The target, a YezG family immunity protein from Xanthomonas: MKSDNEIYNEIASILVDAAPADAEKLKINAEMKHGDDHCKSVYYYENKDGHEDWFIPNGKDINEKIMDLLIDLRRYFRLNNLFKDGSPWVAISMVIDINKSKVYSDFFYE

The starting design, a 71-residue minibinder: MLEKIKNAKDEKELKKAGEEYAKEEGYSISEIYLLRPEGKEDEPPTHLALILRDPKTGKPVVEVIPLKNLQ

Structure prediction before any mutation:
């Protein structure tokens, strides 16, 4: 089983490869509710001038890969008792700082 | 609404169900993708991907739905 850091880094690698070339920061907001039966995502980038805009990642099968990684991440949380009050998170926000090679994540519960 | 997508029996029904889902959620649909694992292009798709857009702003939203009845 992949660790959480391996999952974060793999998501980041996929998004960096699929993002606009001038992006310096990336953001994904992904909502899966309580099940693994859908994933609704919005992607943003920020360039060096601070301009933020939406984007759709290049490559049609990356969305499947991202969803599978988020399912794995939620399983990692479950197996390691990392959920707040035992209830799974329903959404994640990830920010990728490309220049600093840092990933930040926030989890949202109902 | 997701039930029609999950219960679709062929690709025509799946595309129609995806369009209905987008309408119910208040989006226009930009693209529909039937996703298959690399190297398994001859097998049924495993996921539906919908590229949705807010008709007022153009904001894209990507929806991915695993498919069980086509496998």
């Amino acid at each position: 089983m992949k660790s959480d850091n391996e999952i974060y880094n793999e998501i980041a690698s996929i998004l960096v490869d699929a993002a606009p070339a001038d992006a310096e920061k990336l953001k994904i907001n992904a909502e899966m509710k309580h099940g693994d039966d859908h994933c609704k995502s919005v992607y943003y980038y920020e360039n060096k001038d601070g301009h933020e805009d939406w984007f759709i990642p290049n490559g049609k099968d990356i969305n499947e890969k991202i969803m599978d990684l988020l399912i794995d991440l939620r399983r990692y949380f479950r197996l390691n008792n990392l959920f707040k009050d035992g209830s799974p998170w329903v959404a994640i926000s990830m920010v990728i700082d490309i220049n600093k090679s840092k990933v930040y994540s926030d989890f949202f519960y109902e | 609404m997701l039930e029609k997508i999950k219960n679709a029996k062929d690709e025509k029904e799946l595309k129609k169900a995806g369009e209905e889902y987008a309408k119910e959620e208040g989006y226009s649909i930009s693209e529909i993708y039937l996703l298959r694992p690399e190297g398994k292009e001859d097998e049924p798709p495993t996921h539906l991907a919908l590229i949705l857009r807010d008709p007022k702003t153009g904001k894209p939203v990507v929806e991915v739905i695993p498919l069980k009845n086509l496998q």

The binder's third strand runs along a strand of the target, pairing the backbones of binder Val62 and Val64 with target Ser41 and Cys39. At one end, binder Ile51, Lys59 and Pro60 cover a patch around target Trp54 and Ile56. At the other, binder Leu2, Lys6 and Pro66 gather near target Asp37 and His38. Alongside lies a target helix carrying Asn63, Glu64 and Met67.

All structures and binding outcomes here are computational estimates, and none has been measured. Each mutant is made from, and compared with, the best design so far, called the parent. Substitutions are always in the binder.

## Mutant 1: Ile65Lys

Ile65Lys ranks lower than the starting design, which remains the parent. The isoleucine, in the third strand, only grazes target Asp37 and His38. The mutant cannot be placed on the target with confidence, so its contacts offer no explanation.

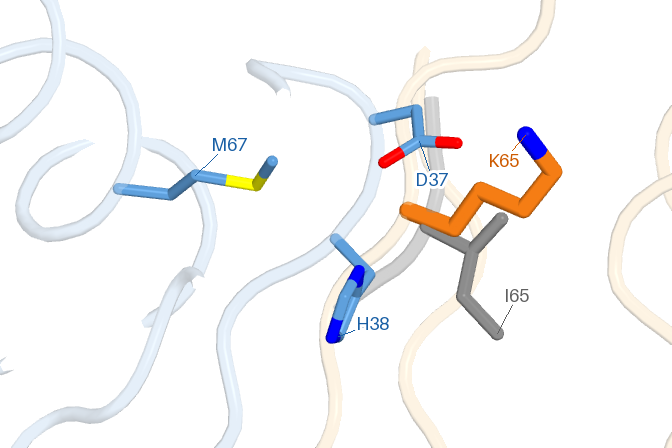
Ile65Lys, with the old side chain in gray, the new one in orange, and target Asp37, His38 and Met67 in blue. Dashes in these pictures mark polar contacts in a single prediction; a bond that most other predictions lack is treated as absent in the text.

## Mutant 2: Val64Met

Val64Met is predicted to be tolerated, with no gain, and is not kept. Methionine preserves the backbone bond to target Cys39 and the packing on target Asn63, but trades target Met67 for Glu64. The longer side chain seems merely to redistribute contact along the helix.

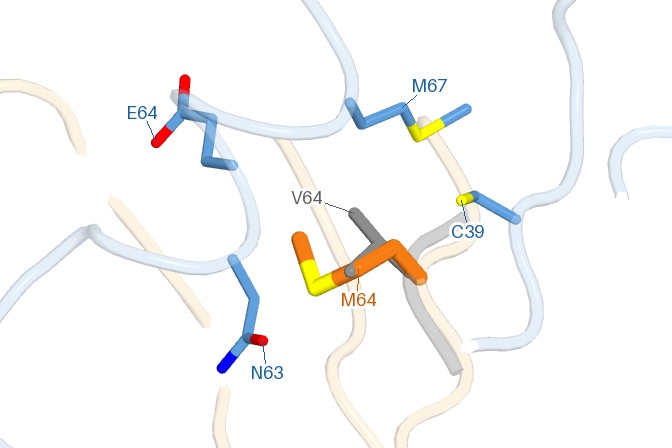
Val64Met with target Cys39, Asn63, Glu64 and Met67.

## Mutant 3: Leu35Lys

Leu35Lys is expected to enhance affinity and becomes the parent. In the first strand, leucine rests against target Lys60, whereas lysine forms a salt bridge with target Asp61 and lies against Glu64. A flexible, positive side chain probably suits this acidic pair better. Nearby, binder Tyr33 gains a hydrogen bond to target Asn63.

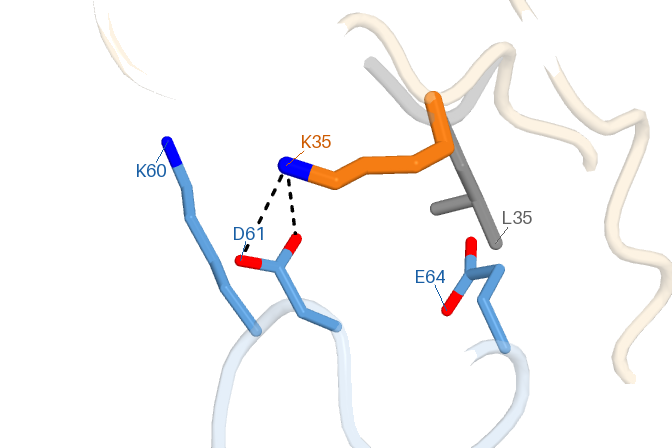
Leu35Lys beside target Lys60, Asp61 and Glu64.

## Mutant 4: Pro66Lys

Pro66Lys ranks higher and is carried forward. Both residues pack against target Asp37 and Met67 at the end of the third strand. Lysine, however, has the backbone NH that proline lacks, and a new backbone hydrogen bond to target Asp37 extends the strand pairing. Its side chain also forms a salt bridge with target Asp68, to which binder His47 now hydrogen-bonds. Any of these could contribute.

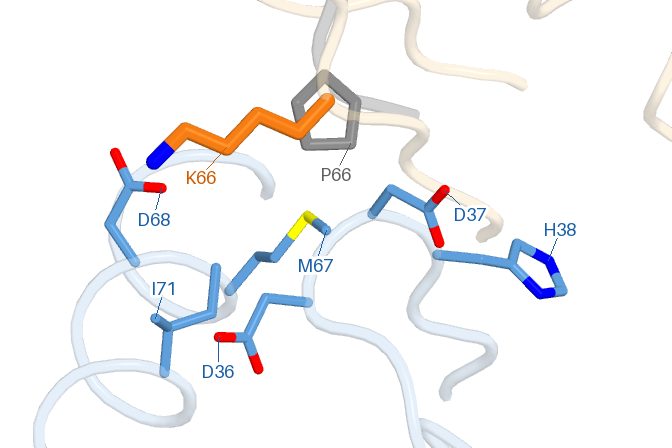
Pro66Lys among target Asp36, Asp37, His38, Met67, Asp68 and Ile71.

## Mutant 5: Tyr27Glu/Gly58Phe/Val62Gln

Tyr27Glu/Gly58Phe/Val62Gln is inferior by the score and is dropped. Binder Gln62 retains valine's contacts, reaches target Pro57 and hydrogen-bonds to target Asn63, but binder Tyr33 and His47 lose their hydrogen bonds to the target helix. Binder loop position 27 gives up a faint contact with target Lys40, and Phe58, like the glycine before it, hardly meets target Trp54. The cost cannot be assigned to one substitution.

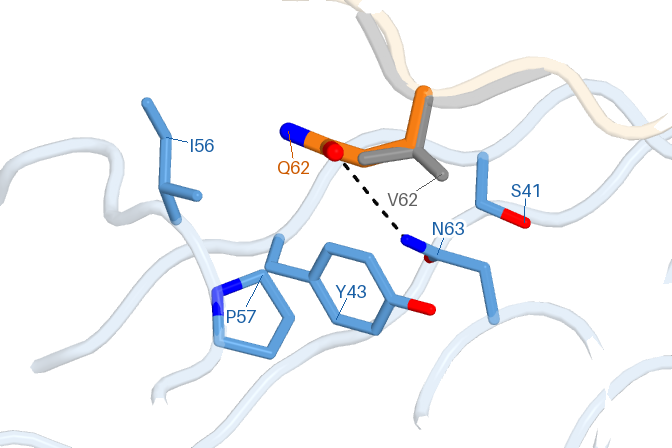
Val62Gln with target Ser41, Tyr43, Ile56, Pro57 and Asn63.

## Mutant 6: Tyr33Ile

Tyr33Ile ranks level with the parent, so tyrosine stays. From the first strand, it hydrogen-bonds to target Asn63 and the backbone of target Lys60, while isoleucine makes no lasting contact. Binder Lys66 also loses touch with target Met67 and Asp68. These interactions apparently add little on balance.

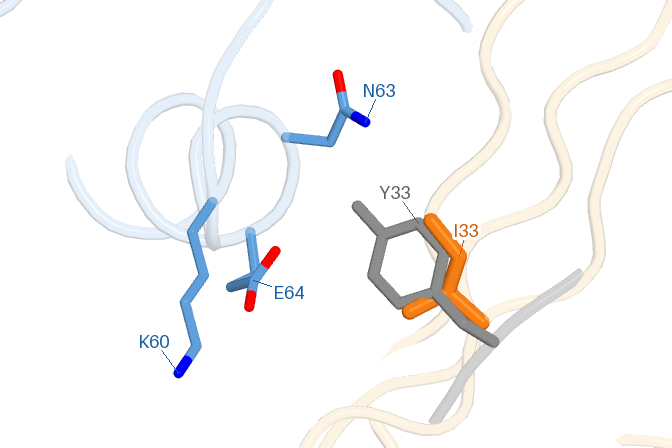
Tyr33Ile near target Lys60, Asn63 and Glu64.

## Mutant 7: Gly18Ile

Gly18Ile is predicted to be advantageous and joins the parent. Neither residue, in the binder's second helix, has a stable contact with the target. Glycine favors helices poorly, so its replacement may steady the fold. Elsewhere, binder Tyr27 and Lys59 gain packing on target Lys40 and Tyr44, and binder Lys66 bonds to the backbone of target Asp36. The links to target Asp68 disappear, as does binder Tyr33's bond to target Asn63.

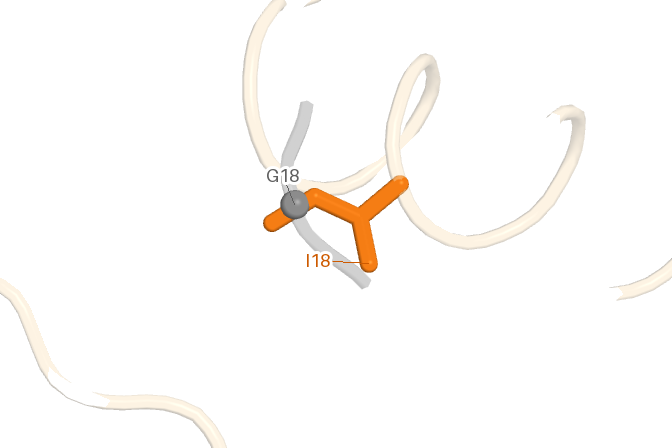
Gly18Ile, with no target residue close enough to be drawn.

## Mutant 8: Lys66Pro

The reversion Lys66Pro is expected to reduce affinity, and lysine is retained. Proline still packs against target Asp37 and Met67 but loses the hydrogen bonds to the backbones of target Asp36 and Asp37. Since this parent already lacks the salt bridge to target Asp68, backbone bonding is the likelier reason that lysine outranks proline.

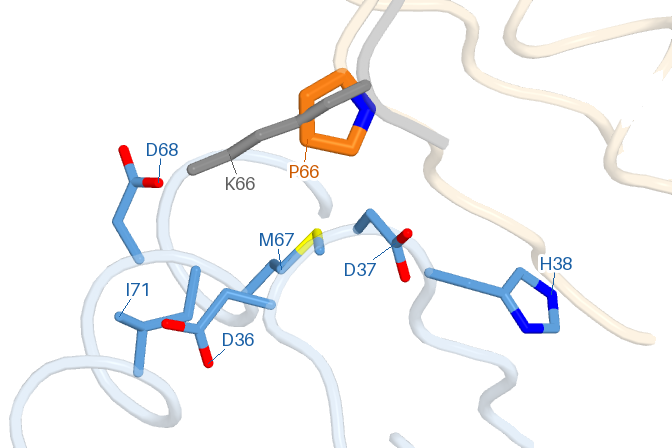
Lys66Pro among target Asp36, Asp37, His38, Met67, Asp68 and Ile71.

## Mutant 9: Lys35Arg

Lys35Arg is equivalent by the score and is not adopted. Arginine keeps the salt bridge to target Asp61 and adds another to target Glu64. A positive charge here seems sufficient, whichever side chain delivers it.

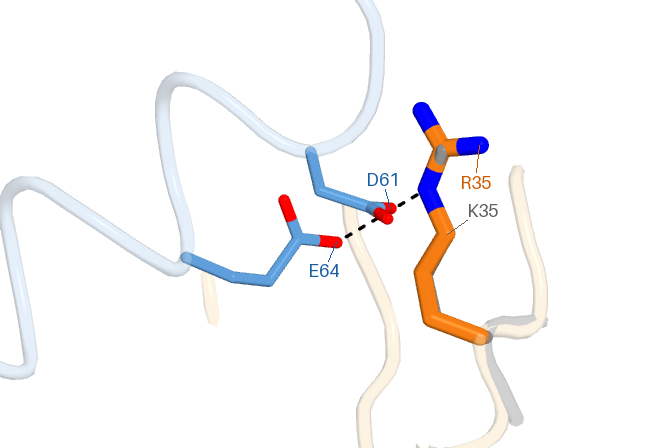
Lys35Arg facing target Asp61 and Glu64.

## Mutant 10: Lys66Gln

Lys66Gln is predicted to be tolerated, leaving the parent unchanged. Glutamine loses the contacts with target Asp36 and Met67 but holds the backbone bond to target Asp37. Set beside the proline result, this points to that bond as the important one.

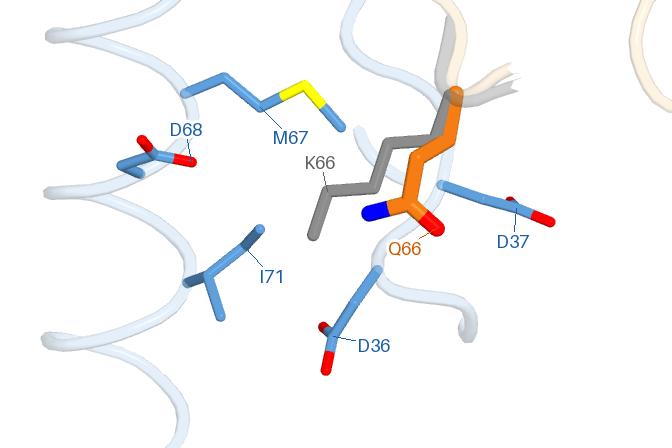
Lys66Gln with target Asp36, Asp37, Met67, Asp68 and Ile71.

## Mutant 11: Glu63Pro

Glu63Pro is predicted to be damaging and is discarded. Packing on target Lys40 survives at this position, but the hydrogen bond to target His38 goes, and binder Tyr27 loses its hold on target Lys40. Proline also fits poorly in the middle of a strand and may strain the paired segment.

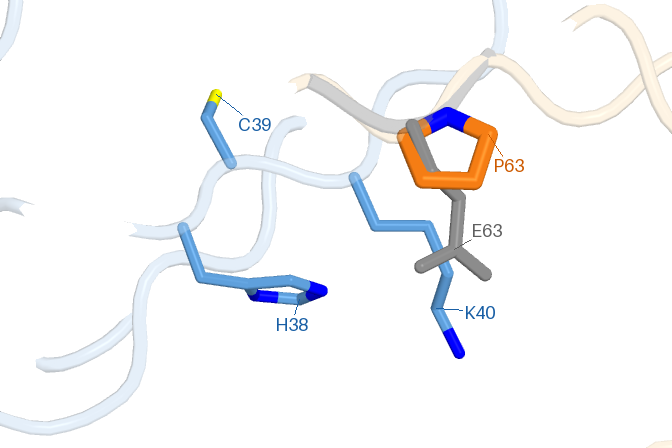
Glu63Pro opposite target His38, Cys39 and Lys40.

## Mutant 12: Arg53Val/Pro60Met/Val62Lys

Arg53Val/Pro60Met/Val62Lys ranks far lower and is rejected. In the parent, Pro60 sits on target Trp54 and Ile56, which binder Arg53 brushes from the second strand, and binder Val62 lies against target Tyr43 and Asn63. No reliable arrangement of the mutant complex emerges. A long, charged side chain at the center of the interface is a plausible problem, but the three substitutions cannot be separated.

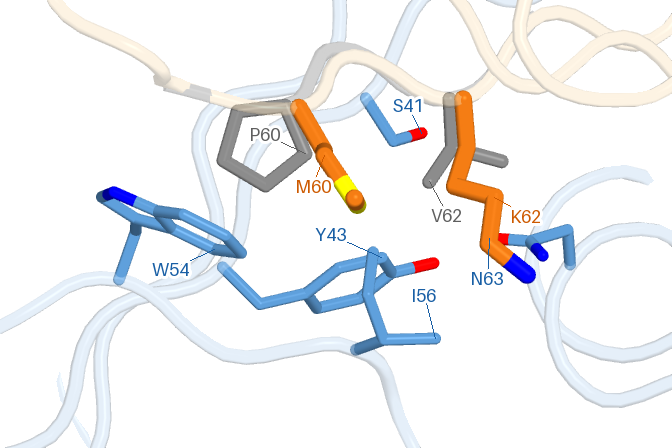
Val62Lys and Pro60Met with target Ser41, Tyr43, Trp54, Ile56 and Asn63.

## Mutant 13: Lys66Leu

With Lys66Leu, predicted affinity is about unchanged, and the parent stands. Leucine keeps the backbone bond to target Asp37 and the packing on target Met67, though binder Lys35 loses its salt bridge. Charged, polar and hydrophobic residues now perform alike at binder position 66, as expected if its main contribution is the backbone NH.

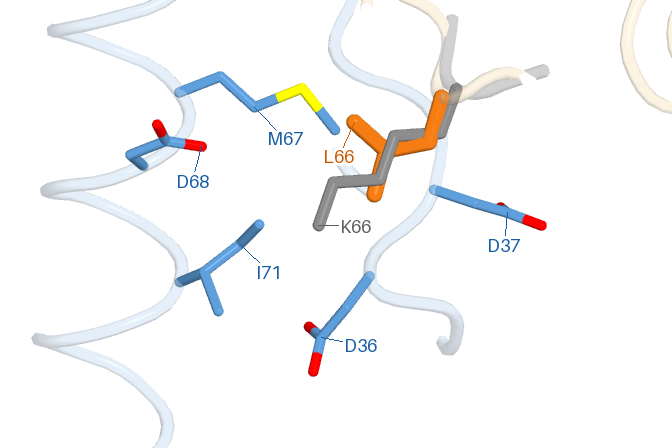
Lys66Leu near target Asp36, Asp37, Met67, Asp68 and Ile71.

## Mutant 14: Lys59Asp

Lys59Asp ranks about the same and is not kept. Early in the third strand, lysine spans target Val42, Tyr44 and Trp54 and hydrogen-bonds to the tyrosine. The shorter aspartate packs against and hydrogen-bonds to the tryptophan alone. Neither length nor charge appears critical here.

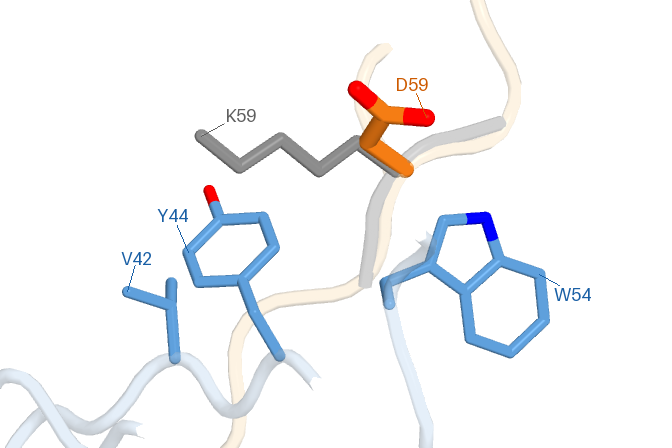
Lys59Asp beside target Val42, Tyr44 and Trp54.

## Mutant 15: Lys15Tyr/Ala49Leu/Lys59Ala

Lys15Tyr/Ala49Leu/Lys59Ala is predicted to be tolerated but does not displace the parent. Binder position 15, in the second helix, stays clear of the target. In the second strand, Leu49 packs against target Lys60 and Asn63, where alanine only skims target Glu64. Binder Ala59 retains just target Trp54. The effects may each be small, or may cancel.

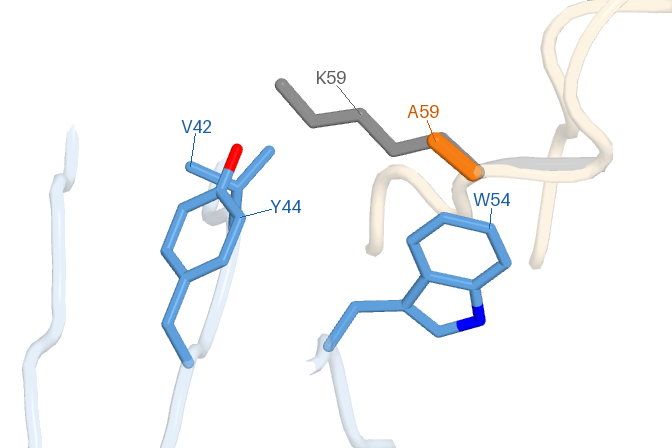
Lys59Ala with target Val42, Tyr44 and Trp54.

## Mutant 16: Tyr21Phe/Tyr27Leu/Glu63Lys

Tyr21Phe/Tyr27Leu/Glu63Lys is expected to reduce affinity and is set aside. Binder position 21 loses a light touch on target His38, position 27 its packing and hydrogen bond with target Lys40, and position 63 its hydrogen bond to target His38. The new lysine also puts a like charge against target Lys40. This patch probably prefers hydrogen-bonding or acidic partners, although no substitution is isolated and binder Lys35 also loses its salt bridge.

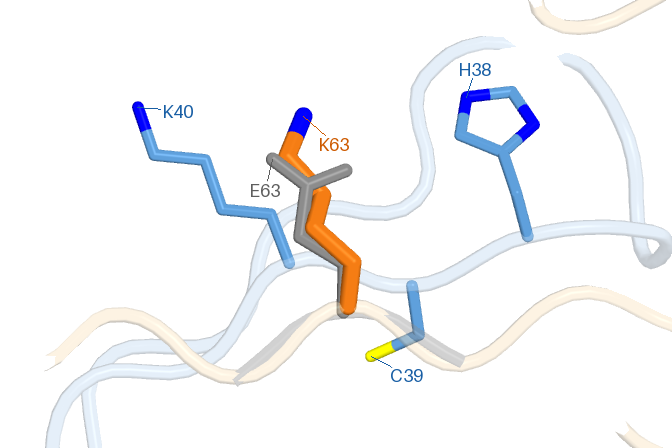
Glu63Lys opposite target His38, Cys39 and Lys40.

## Mutant 17: Val62Tyr

By the score, Val62Tyr is inferior, so valine remains. Tyrosine preserves the strand pairing and adds packing on target Ser41 and Pro57. However, binder Ile51 and Pro60 both come off target Ile56, and binder His47 leaves target Glu64. The ring may be too bulky, gaining its own contacts at its neighbors' expense.

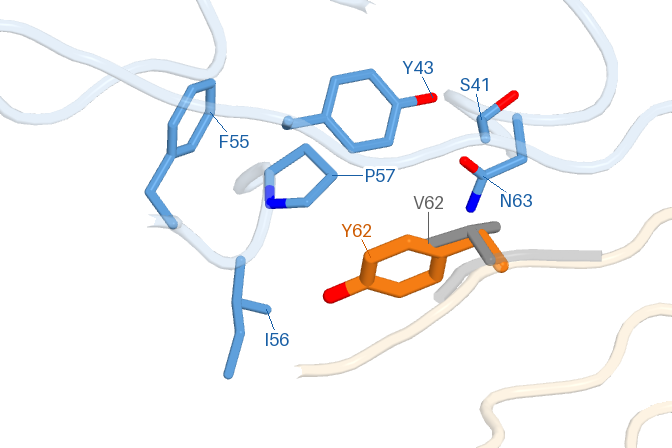
Val62Tyr among target Ser41, Tyr43, Phe55, Ile56, Pro57 and Asn63.

## Mutant 18: Leu2Phe/Glu25Arg/Ile65Pro

Leu2Phe/Glu25Arg/Ile65Pro is predicted to be severely damaging and is dropped. In the binder's first helix, Phe2 still packs on target His38, but binder Pro65 scarcely reaches that histidine, which Ile65 rests against. Binder Arg25 loses glutamate's marginal contact with target Lys40. Proline within the pairing strand and positive charge near that lysine are both suspects, though the modest contact changes do not explain so large a fall.

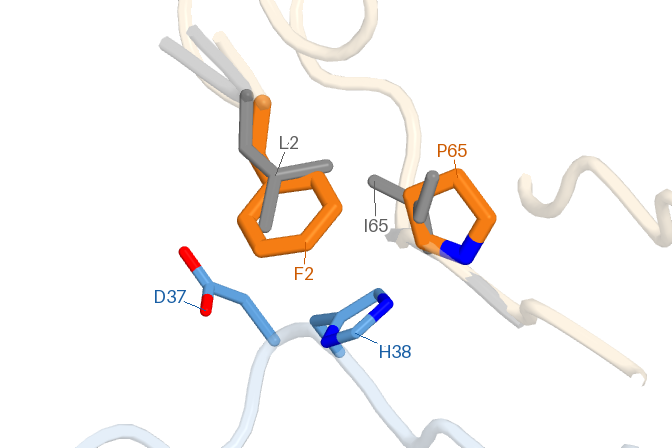
Ile65Pro and Leu2Phe near target Asp37 and His38.

## Mutant 19: Ala49Leu/Val61Ile/Val62Asn

Ala49Leu/Val61Ile/Val62Asn is superior by the score, and all three substitutions are kept. Binder Asn62 maintains valine's pairing and packing while adding hydrogen bonds to target Asn63 and the backbone of target Ser41. Binder Ile61 lies on target Lys40 as valine does, and binder Leu49 only brushes target Asp61. Binder Tyr27 and Lys59 lose their hydrogen bonds to the target. A compact amide satisfying nearby polar groups is an attractive explanation, but the two larger hydrophobic residues may also contribute.

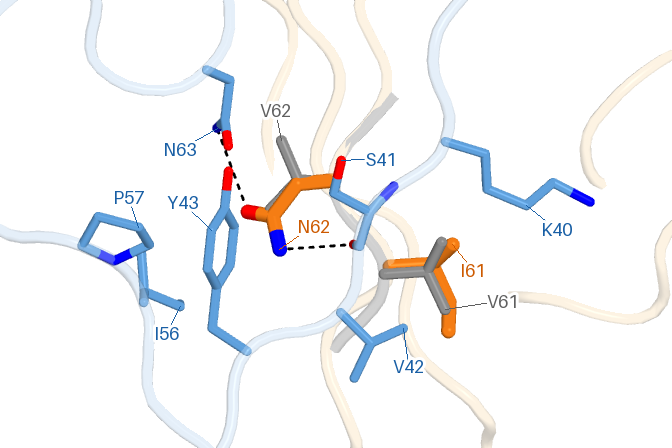
Val62Asn and Val61Ile with target Lys40, Ser41, Val42, Tyr43, Ile56, Pro57 and Asn63.

## The final design and what the target favors

Mutant 19 is the best design overall: MLEKIKNAKDEKELKKAIEEYAKEEGYSISEIYLKRPEGKEDEPPTHLLLILRDPKTGKPINEVIKLKNLQ

It carries Gly18Ile/Leu35Lys/Ala49Leu/Val61Ile/Val62Asn/Pro66Lys, ranks far higher than the start, and has a confidently predicted interface.

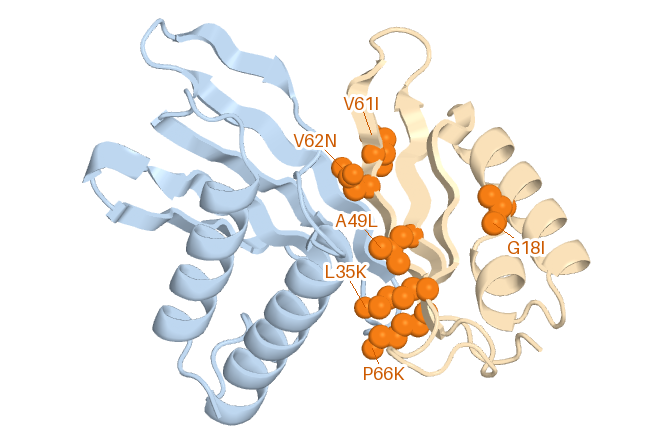
The final complex, with the target in pale blue, the binder in pale orange, and side chains that differ from the start as orange spheres.

The predictions favor an unbroken pairing strand, with the backbones of binder positions 62, 64 and 66 bonded to target Ser41, Cys39 and Asp37. Binder position 66 accepts lysine, glutamine or leucine, and position 64 valine or methionine. Position 62 appears to need a compact side chain: valine serves, and asparagine features in the best combination.

Around that strand, the favored binder has lysine or arginine at position 35 for target Asp61 and Glu64, and keeps its own Glu25 and Glu63 toward target Lys40 and His38. It retains hydrophobic cover, with Ile51 and Pro60 on the patch at target Trp54 and Ile56, and Leu2 and Ile65 on target His38. Binder positions 33 and 59 are permissive, while isoleucine is preferred to glycine at position 18, away from the interface.

The predictions argue against proline at binder positions 63 and 66, lysine at 65 and tyrosine at 62. With less certainty, because the evidence comes from combined substitutions, they also disfavor proline at 65, glutamine or lysine at 62, and positive charge facing target Lys40.